Antibody mutations at a helical site on methyltransferase TdiE

This site on the fungal methyltransferase TdiE poses a mixed chemical problem. Its helices carry several glutamates and lysines among hydrophobic side chains, and an adjoining loop exposes polar backbone. A binder has to cover the greasy surface while compensating the polar groups that lose their water.

Target sequence: MANCPLYRHLKPGGYIEQVEQGVVPKSDDGSTDGTIFEKWGQISVEAGEAFGKTLLIGDLARTKMIEAGFVDVVEERFKCPIGAWPKDPHLKELGRYNYLQWEEGIEGWTMMLLTKILGWQRIEVEVYLAQMRQGLRNRNIHAYQEITIVYGRKPLPGEP

Starting antibody Fv: VH: QVQLQESGPGLVKPSETLSLTCAVSGYSISSIYLWGWIRQPPGKGLEWIGSINSSGRTYYNPSLKSRVTISVDTSKNQFSLKLSSVTAADTAVYYCAGLSRIDFDSGNWGQGTLVTVSS VL: QSVLTQPPSVSAAPGQKVTISCSGSSSNIGYRFISWYQQLPGTAPKRLIYDNSKRPSGIPDRFSGSKSGTSATLGITGLQTGDEADYYCGTDSYTKISVFGGGTKLEIK

This is the structural model for those sequences.
């Protein structure tokens, strides 16, 4: 359904790419368990569902692309650290930039959604954001954002 | 101590409206994020009826939504349930409950009040 | 609404341990907070666990909760005859008090 209009406008043999940023922070060592990162994930999913949109689109993107008629569909996933906790220098630098994105962005991402959709008062959002910023500064939480990249090709004429 | 107490008629005739009030004592009704009504038919499990949040937005169980109204009166520190067009299937113990803000810590439940729907 | 599945009953001897499962989907358990309630005969439900694994004040640590994927588990150790009750899981959210499982009767033999 979601890809039907794009399929009609794409030339045969053309490619489409869909990049989805995961809204649920994850960790490989469980260091997000019981922290504000876990609550952030759960609140974000609930807010999206209350808005009428699933924010778990990354889990569905491959299937929806195949259902729309695309072929040679590939799904790739990447771990984008939140914070400079990785030892690898490239991941550490990526994590530092992603930390800044989160620190600067979380108020704008959440204020209207939580107040208008979930019915939170502004002060409730401010307390929540303060808790999240405290979590973002905690280097013992090895959180990452999962980035899903899905791409596929429109079949050539005569292809099955 | 924080306490919730249900009140209302224990007997309601079929096709009429069930009306209950939950009185909250020990804290302000505005200090709790979410207020709700739950029922339990005799010998059966728990069923969530609906909720109202601190900003007045209501959420209802889809199976009951057409018949349910929940409201809050902050000046009386109370919230209420109306369930219209009742039948014998609506006979149950009715509980009110509240959840603390973001952490869902221990909310209190009322003692429950039996409402029988009978001619 | 979503269906939460619990076994209808479990039994164990005093002093032993038991687990009670609660199974659902990603949309109800996977991305929701889980609570567990104890209902002793003739009483209102009492919350044992909130936020998946936390205990309210006054609940002893022999009650524990966990969640993995689309399943949640209540653990009870050092079983006492007073633990004989009905136990409900529920998915708490920012729009509902809980959506409940069917309940599990714990029998102490």
């Amino acid at each position: 359904m979601a890809n039907c209009p794009l399929y009609r406008h794409l030339k045969p043999g053309g490619y489409i790419e869909q990049v989805e940023q995961g809204v649920v922070p994850k960790s490989d060592d469980g260091s997000t368990d019981g922290t504000i990162f876990e609550k952030w994930g759960q609140i974000s999913v609930e807010a999206g569902e209350a808005f009428g949109k699933t924010l778990l689109i990354g889990d569905l993107a491959r299937t929806k692309m195949i259902e729309a008629g695309f072929v040679d569909v590939v799904e790739e996933r990447f771990k984008c650290p939140i914070g400079a906790w990785p030892k690898d220098p490239h991941l550490k630098e990526l994590g530092r930039y992603n930390y800044l994105q989160w620190e600067e962005g979380i108020e704008g991402w959440t204020m209207m959604l939580l107040t208008k959709i979930l019915g939170w008062q502004r002060i409730e959002v401010e307390v929540y954001l303060a808790q999240m910023r405290q979590g973002l500064r905690n280097r013992n939480i090895h959180a990452y954002q999962e980035i899903t990249i899905v791409y596929g090709r429109k079949p050539l004429p005569g292809e099955p | 101590q924080v306490q919730l107490q249900e009140s209302g008629p224990g007997l309601v005739k079929p096709s009429e409206t069930l009306s209950l009030t939950c009185a909250v004592s020990g804290y302000s009704i505005s200090s709790i994020y979410l207020w709700g009504w739950i029922r339990q038919p005799p010998g059966k499990g728990l069923e969530w009826i609906g909720s109202i949040n601190s900003s007045g937005r209501t959420y209802y169980n889809p199976s009951l939504k057409s018949r349910v109204t929940i409201s809050v009166d902050t000046s009386k520190n109370q919230f209420s349930l109306k369930l219209s067009s009742v039948t014998a299937a609506d006979t149950a113990v009715y509980y009110c409950a509240g959840l603390s803000r973001i952490d869902f810590d221990s909310g209190n439940w009322g003692q429950g009040t039996l409402v029988t729907v009978s001619s | 609404q979503s269906v939460l599945t619990q076994p209808p009953s479990v039994s164990a001897a005093p002093g032993q341990k038991v687990t009670i499962s609660c199974s659902g989907s990603s949309s109800n358990i996977g991305y929701r907070f889980i609570s567990w309630y104890q209902q002793l005969p003739g009483t209102a439900p009492k919350r044992l666990i909130y936020d998946n694994s936390k205990r309210p004040s006054g609940i002893p640590d022999r009650f524990s909760g966990s969640k993995s994927g689309t399943s949640a588990t209540l653990g009870i150790t050092g079983l006492q005859t007073g633990d004989e009750a009905d136990y409900y899981c529920g998915t708490d959210s920012y729009t509902k008090i809980s959506v409940f499982g069917g309940g599990t009767k714990l029998e102490i033999k």

The prefixes H: and L: mark the heavy and light chains, and unprefixed residues belong to the target. Numbering is sequential along each chain. All structures are models, so every binding effect is predicted rather than measured. Each mutant is made from, and compared with, the best design so far, called the template.

1. L:Tyr31Gln replaces a CDR-L1 ring that rests against Val24, Val45 and Leu56. Computed binding holds about level, and the template stays. Glutamine only grazes Gln42, Val45 and Leu56, which suggests that the ring's packing contributes little here.

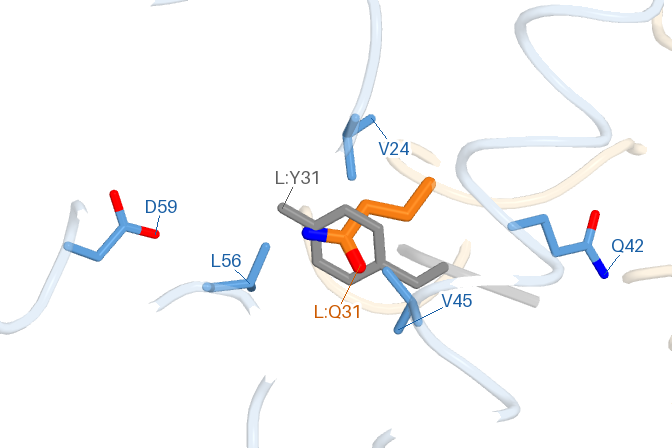
L:Tyr31Gln, with the old side chain gray, the new one orange, and target residues including Val24, Val45 and Leu56 blue. These views use one predicted model apiece and draw its polar contacts as dashes; the discussion ignores those that don't recur across predictions.

2. H:Arg101Asn/L:Phe33Gln changes a CDR-H3 arginine that brushes Glu124 and a CDR-L1 phenylalanine lying against Lys39 and Gln42. Computed binding goes down, and the pair is dropped. The mutant cannot be placed reliably on the target, so its contacts are unknown and neither mutation can be singled out.

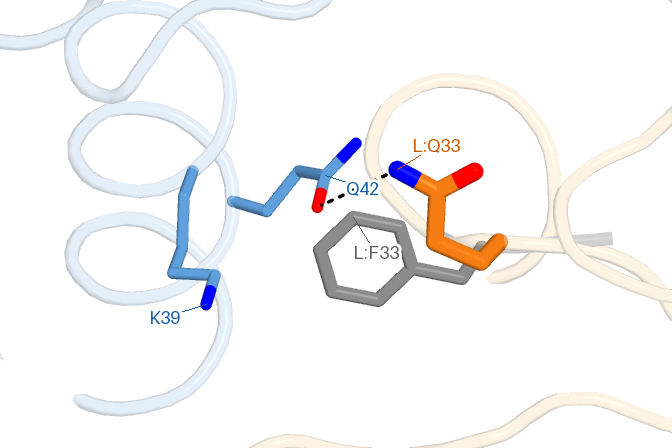
L:Phe33Gln beside Lys39 and Gln42.

3. H:Arg101Tyr alters only the arginine at the fringe of Glu124. Again computed binding falls, and arginine stays. No dependable pose emerges. So faint a contact hardly explains the loss, though the arginine may contribute through its charge or by shaping CDR-H3.

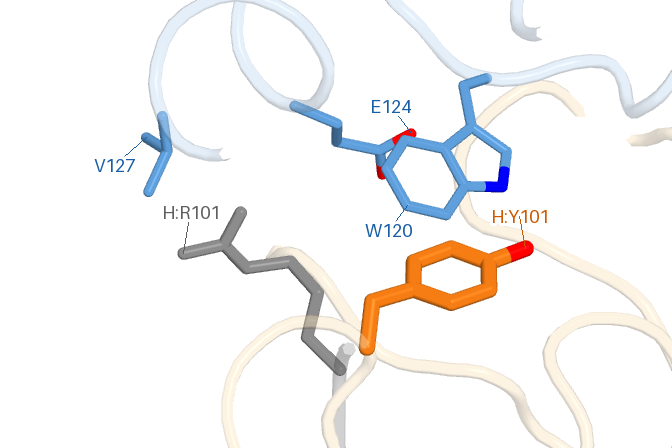
H:Arg101Tyr near Trp120, Glu124 and Val127.

4. H:Asp105Ser removes a CDR-H3 charge that has no lasting target contact. Computed binding is essentially unchanged, and the template is retained. Serine also stays clear of the target. Elsewhere, hydrogen bonds to Gln42 and Glu46 appear while H:Ile102 leaves Trp120, changes that may offset each other.

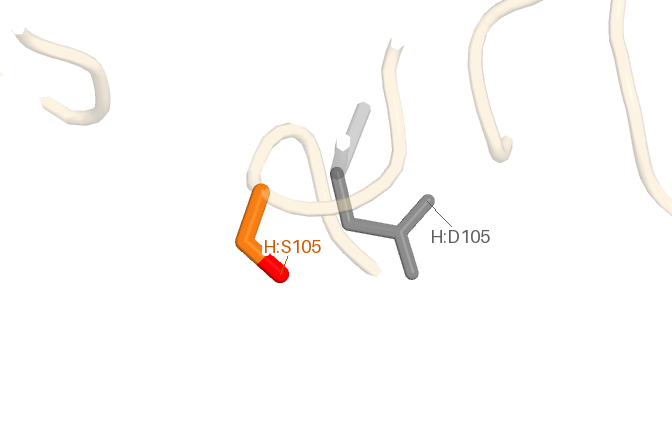
H:Asp105Ser, with no target residue close enough to draw.

5. H:Arg57Ile replaces a CDR-H2 arginine that leans on Ile117 and hydrogen-bonds to the backbone of Lys116 and Ile117. Computed binding goes up, making this mutant the template. Isoleucine keeps only the nonpolar contact with Ile117. H:Asn53 and H:Ser54 gain bonds to the backbone of Ile117 and Gly119, respectively, H:Ser55 loses its bond to Gly119, and the L:Asp92 backbone engages Gln42. A compact hydrophobe may let neighboring residues settle against the target backbone.

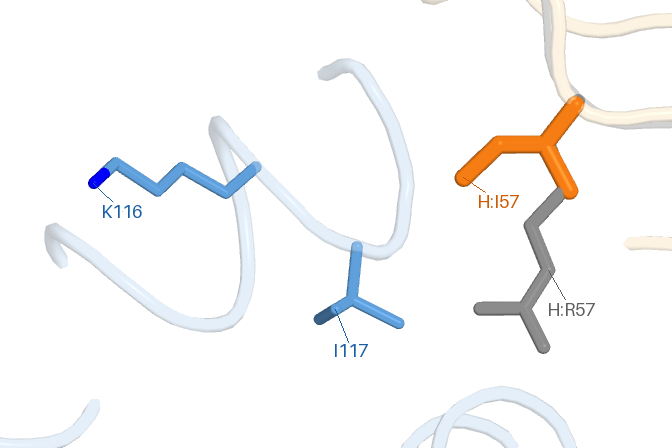
H:Arg57Ile beside Lys116 and Ile117, with the old binder superimposed on the new pose.

6. H:Ser54Arg/L:Arg32Thr changes a serine bonded to the Gly119 backbone and an arginine that contacts Gln42 and pairs with Glu49. Computed binding rises, and both mutations enter the template. H:Arg54 keeps the backbone bond, lies along Gln121 and forms a salt bridge with Glu124, while L:Thr32 scarcely reaches Gln42. H:Tyr33 gains a bond to Trp120, but other contacts lapse, including H:Ile57 with Ile117 and H:Asp103 with Lys39. The new salt bridge plausibly helps, although this pair does not isolate it.

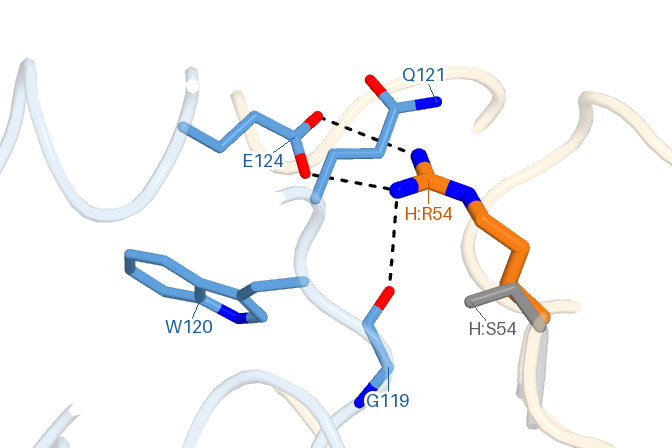
H:Ser54Arg with Gly119, Trp120, Gln121 and Glu124.

7. L:Phe33Leu exchanges the ring now resting on Glu38 and Lys39 for an aliphatic group. With computed binding about the same, phenylalanine stays. Leucine covers both residues and adds a bond from its backbone to Gln42, so aromaticity appears dispensable here.

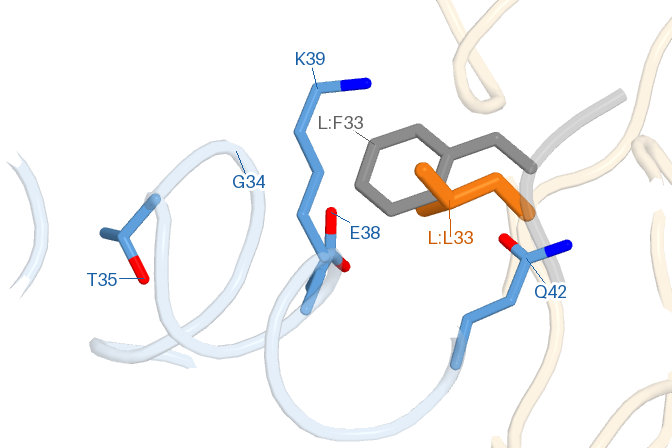
L:Phe33Leu near Glu38, Lys39 and Gln42.

8. L:Thr32Lys puts a long, positive side chain where threonine skims Gln42. The mutation raises computed binding and joins the template. Lysine lies against Gln42, H:Ile57 regains Ile117, and Lys39 engages both H:Asp103 and the H:Ile102 backbone, while a few other heavy-chain contacts disappear. Positive charge probably suits this glutamate-rich helix, even though the new lysine makes no salt bridge itself.

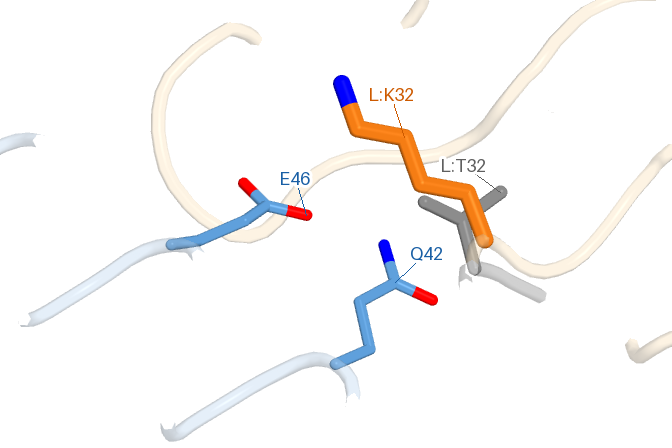
L:Thr32Lys beside Gln42 and Glu46.

9. H:Ser55Leu replaces a serine that hydrogen-bonds to the backbone of Thr115, Lys116 and Gly119. Computed binding hardly moves, and serine is kept. Leucine instead nestles against Lys116, Ile117 and Gly119, apparently an even trade of hydrogen bonding for packing.

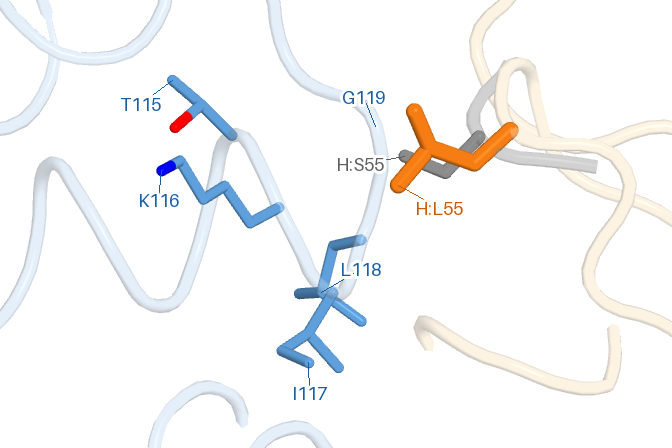
H:Ser55Leu along the stretch from Thr115 to Gly119.

10. H:Arg54Trp substitutes an indole for the arginine that bonds to the Gly119 backbone, contacts Gln121 and pairs with Glu124. Computed binding drops sharply, so the template stands. The mutant has no trustworthy pose from which to read contacts. Tryptophan cannot form the salt bridge, and its rigid bulk may also fit poorly against the loop.

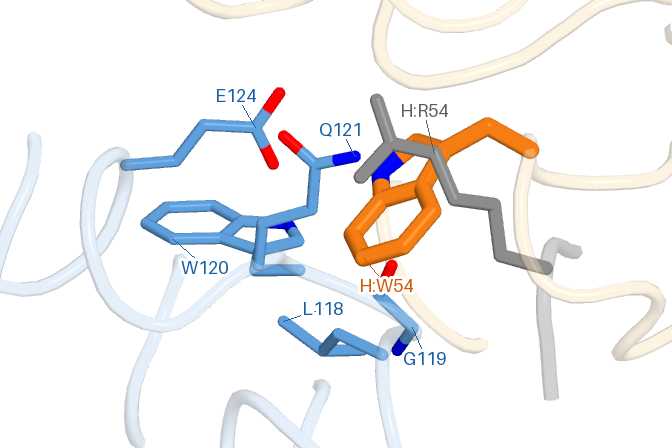
H:Arg54Trp near Gly119, Gln121 and Glu124, with the mutant superimposed on the template's pose.

11. H:Tyr33Leu/H:Ser100Asn changes a CDR-H1 tyrosine touching Trp120 and a CDR-H3 serine without a stable target partner. There is no clear shift in computed binding, and neither mutation is adopted. Leucine still meets Trp120, and asparagine finds no partner. The H:Arg54 contact with Gln121 and the H:Ser55 bond to Thr115 vanish, seemingly at little cost.

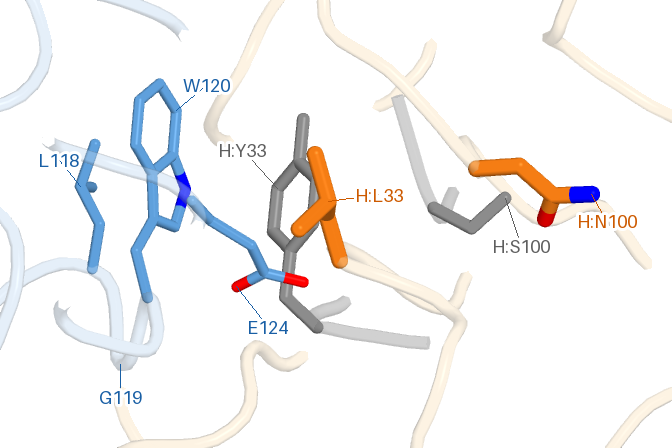
H:Tyr33Leu/H:Ser100Asn with Leu118, Gly119, Trp120 and Glu124.

12. H:Ser100Asn/L:Lys32Thr changes the same noncontacting serine and returns the lysine against Gln42 to threonine. Computed binding goes down, and both are discarded. Threonine touches Gln42, and asparagine remains unengaged. Heavy-chain hydrogen bonds rearrange, with H:Ile102 losing its bond to Lys39. Loss of L:Lys32 is the likelier cause, since mutant 8 isolates the reverse change.

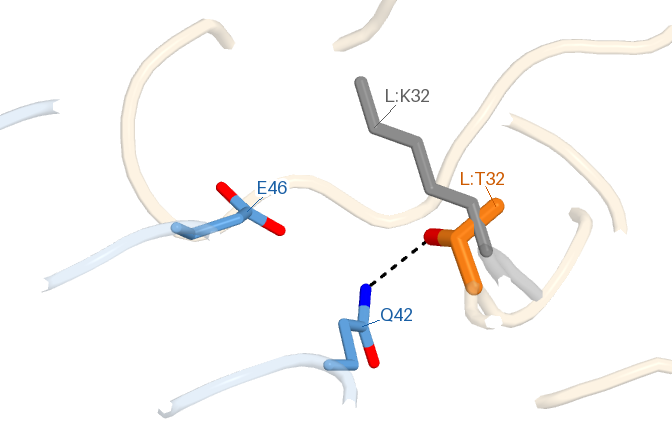
L:Lys32Thr beside Gln42 and Glu46.

13. H:Arg54Ser/L:Tyr94Phe removes the arginine spanning Gly119, Gln121 and Glu124, along with the hydroxyl of a CDR-L3 tyrosine seated on Gln42, Ile43 and Glu46. The pair lowers computed binding and is not kept. Serine retains only the Gly119 bond. Phenylalanine preserves the tyrosine's contacts, including its backbone bond to Glu46, and also reaches Trp120. Elsewhere, Lys39 and Glu46 lose polar contacts. The missing Glu124 salt bridge is a plausible cause, but either mutation could contribute.

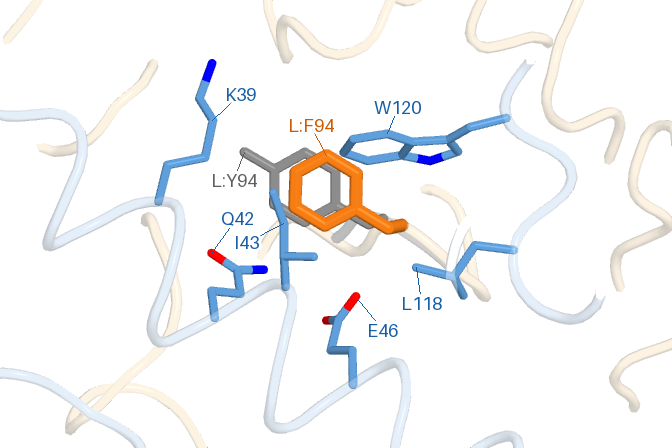
L:Tyr94Phe among Gln42, Ile43, Glu46 and Trp120.

14. H:Ile57Val/L:Tyr94His shortens the side chain on Ile117 and swaps the ring on Gln42, Ile43 and Glu46 for imidazole. Computed binding declines, leaving the template in place. Valine makes only glancing contact with Lys116 and Ile117. Histidine hydrogen-bonds to Glu46, but its packing narrows to Ile43. Reduced nonpolar coverage at either position may be responsible.

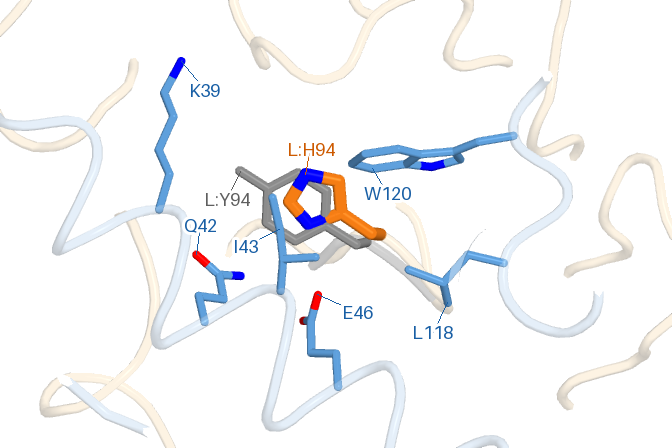
L:Tyr94His near Gln42, Ile43 and Glu46.

15. L:Lys32Leu puts a neutral, branched side chain in place of the lysine against Gln42. Computed binding falls, and lysine remains. Leucine touches both Gln42 and Glu46, yet Lys39 loses its bond to H:Ile102 and its salt bridge with H:Asp103. Extra packing here appears to be no substitute for positive charge.

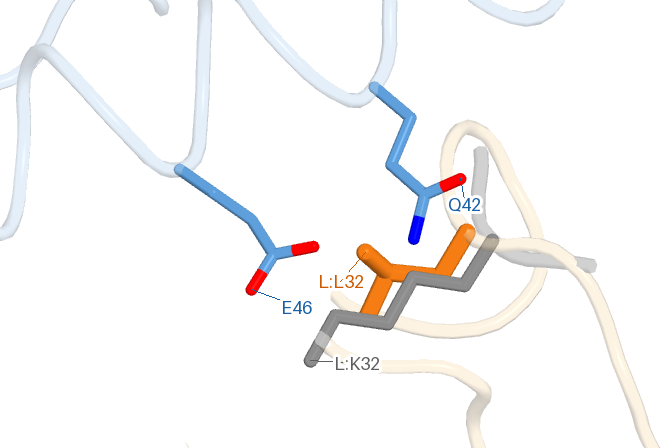
L:Lys32Leu beside Gln42 and Glu46.

16. L:Tyr31Phe/L:Tyr94Phe strips the hydroxyls from two rings, the first on Gln42 and Val45, the second on Gln42, Ile43 and Glu46. Together they bring computed binding down, and the template is unchanged. L:Phe31 keeps its contacts, while the L:Phe94 ring trades Glu46 for Lys39. Glu38 gains polar partners, but the L:Thr95 backbone loses its bond to Glu46, as it also does in mutants 13 and 14. L:Tyr94 may therefore help position CDR-L3, though it is never mutated alone.

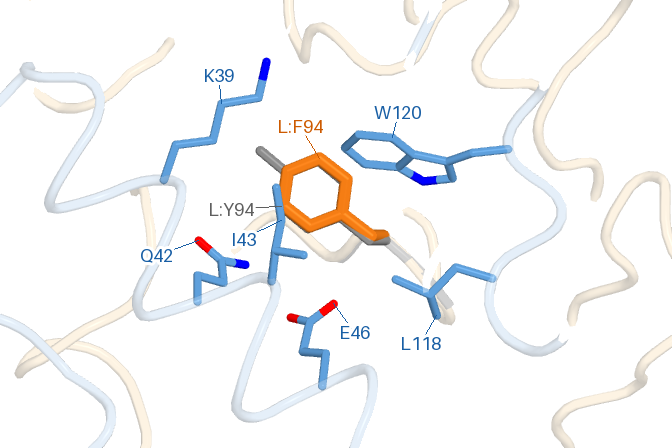
L:Tyr94Phe with Lys39, Gln42, Ile43 and Glu46.

The best design is mutant 8, which differs from the start by H:Ser54Arg/H:Arg57Ile/L:Arg32Lys. Its computed binding is far above that of the starting Fv, and its interface is modeled with confidence.

Final sequence: VH: QVQLQESGPGLVKPSETLSLTCAVSGYSISSIYLWGWIRQPPGKGLEWIGSINRSGITYYNPSLKSRVTISVDTSKNQFSLKLSSVTAADTAVYYCAGLSRIDFDSGNWGQGTLVTVSS VL: QSVLTQPPSVSAAPGQKVTISCSGSSSNIGYKFISWYQQLPGTAPKRLIYDNSKRPSGIPDRFSGSKSGTSATLGITGLQTGDEADYYCGTDSYTKISVFGGGTKLEIK

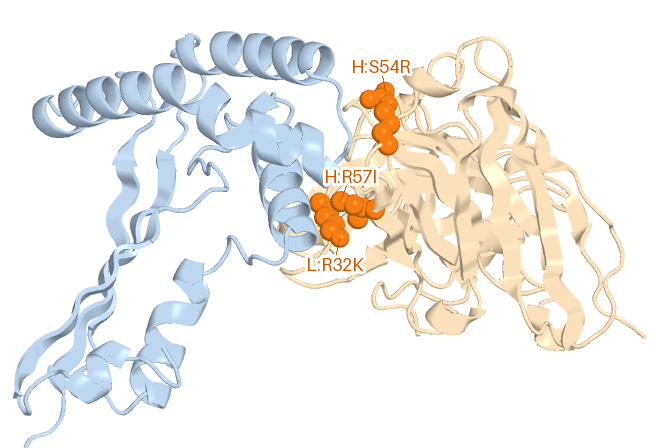
The final complex, with the target pale blue, the binder pale orange, and side chains that differ from the start as orange spheres.

Around the target's Gly119 loop, the predictions favor arginine at H:54 to reach Glu124 and isoleucine at H:57 to cover Ile117, with nearby polar groups bonding to the exposed backbone. Along the helix from Glu38 to Ala50, they favor lysine at L:32 over threonine or leucine and, less certainly, tyrosine at L:94. In the best model, H:Asp103 and L:Asp51 pair with Lys39, while L:Ser93 and L:Thr95 hydrogen-bond to Glu46.

Leucine appears tolerated at H:33, H:55 and L:33, as do glutamine at L:31 and serine at H:105. The predictions argue against tryptophan at H:54 most strongly, and also against replacing H:Arg101, neutralizing L:Lys32, or shrinking H:Ile57 and L:Tyr94 together.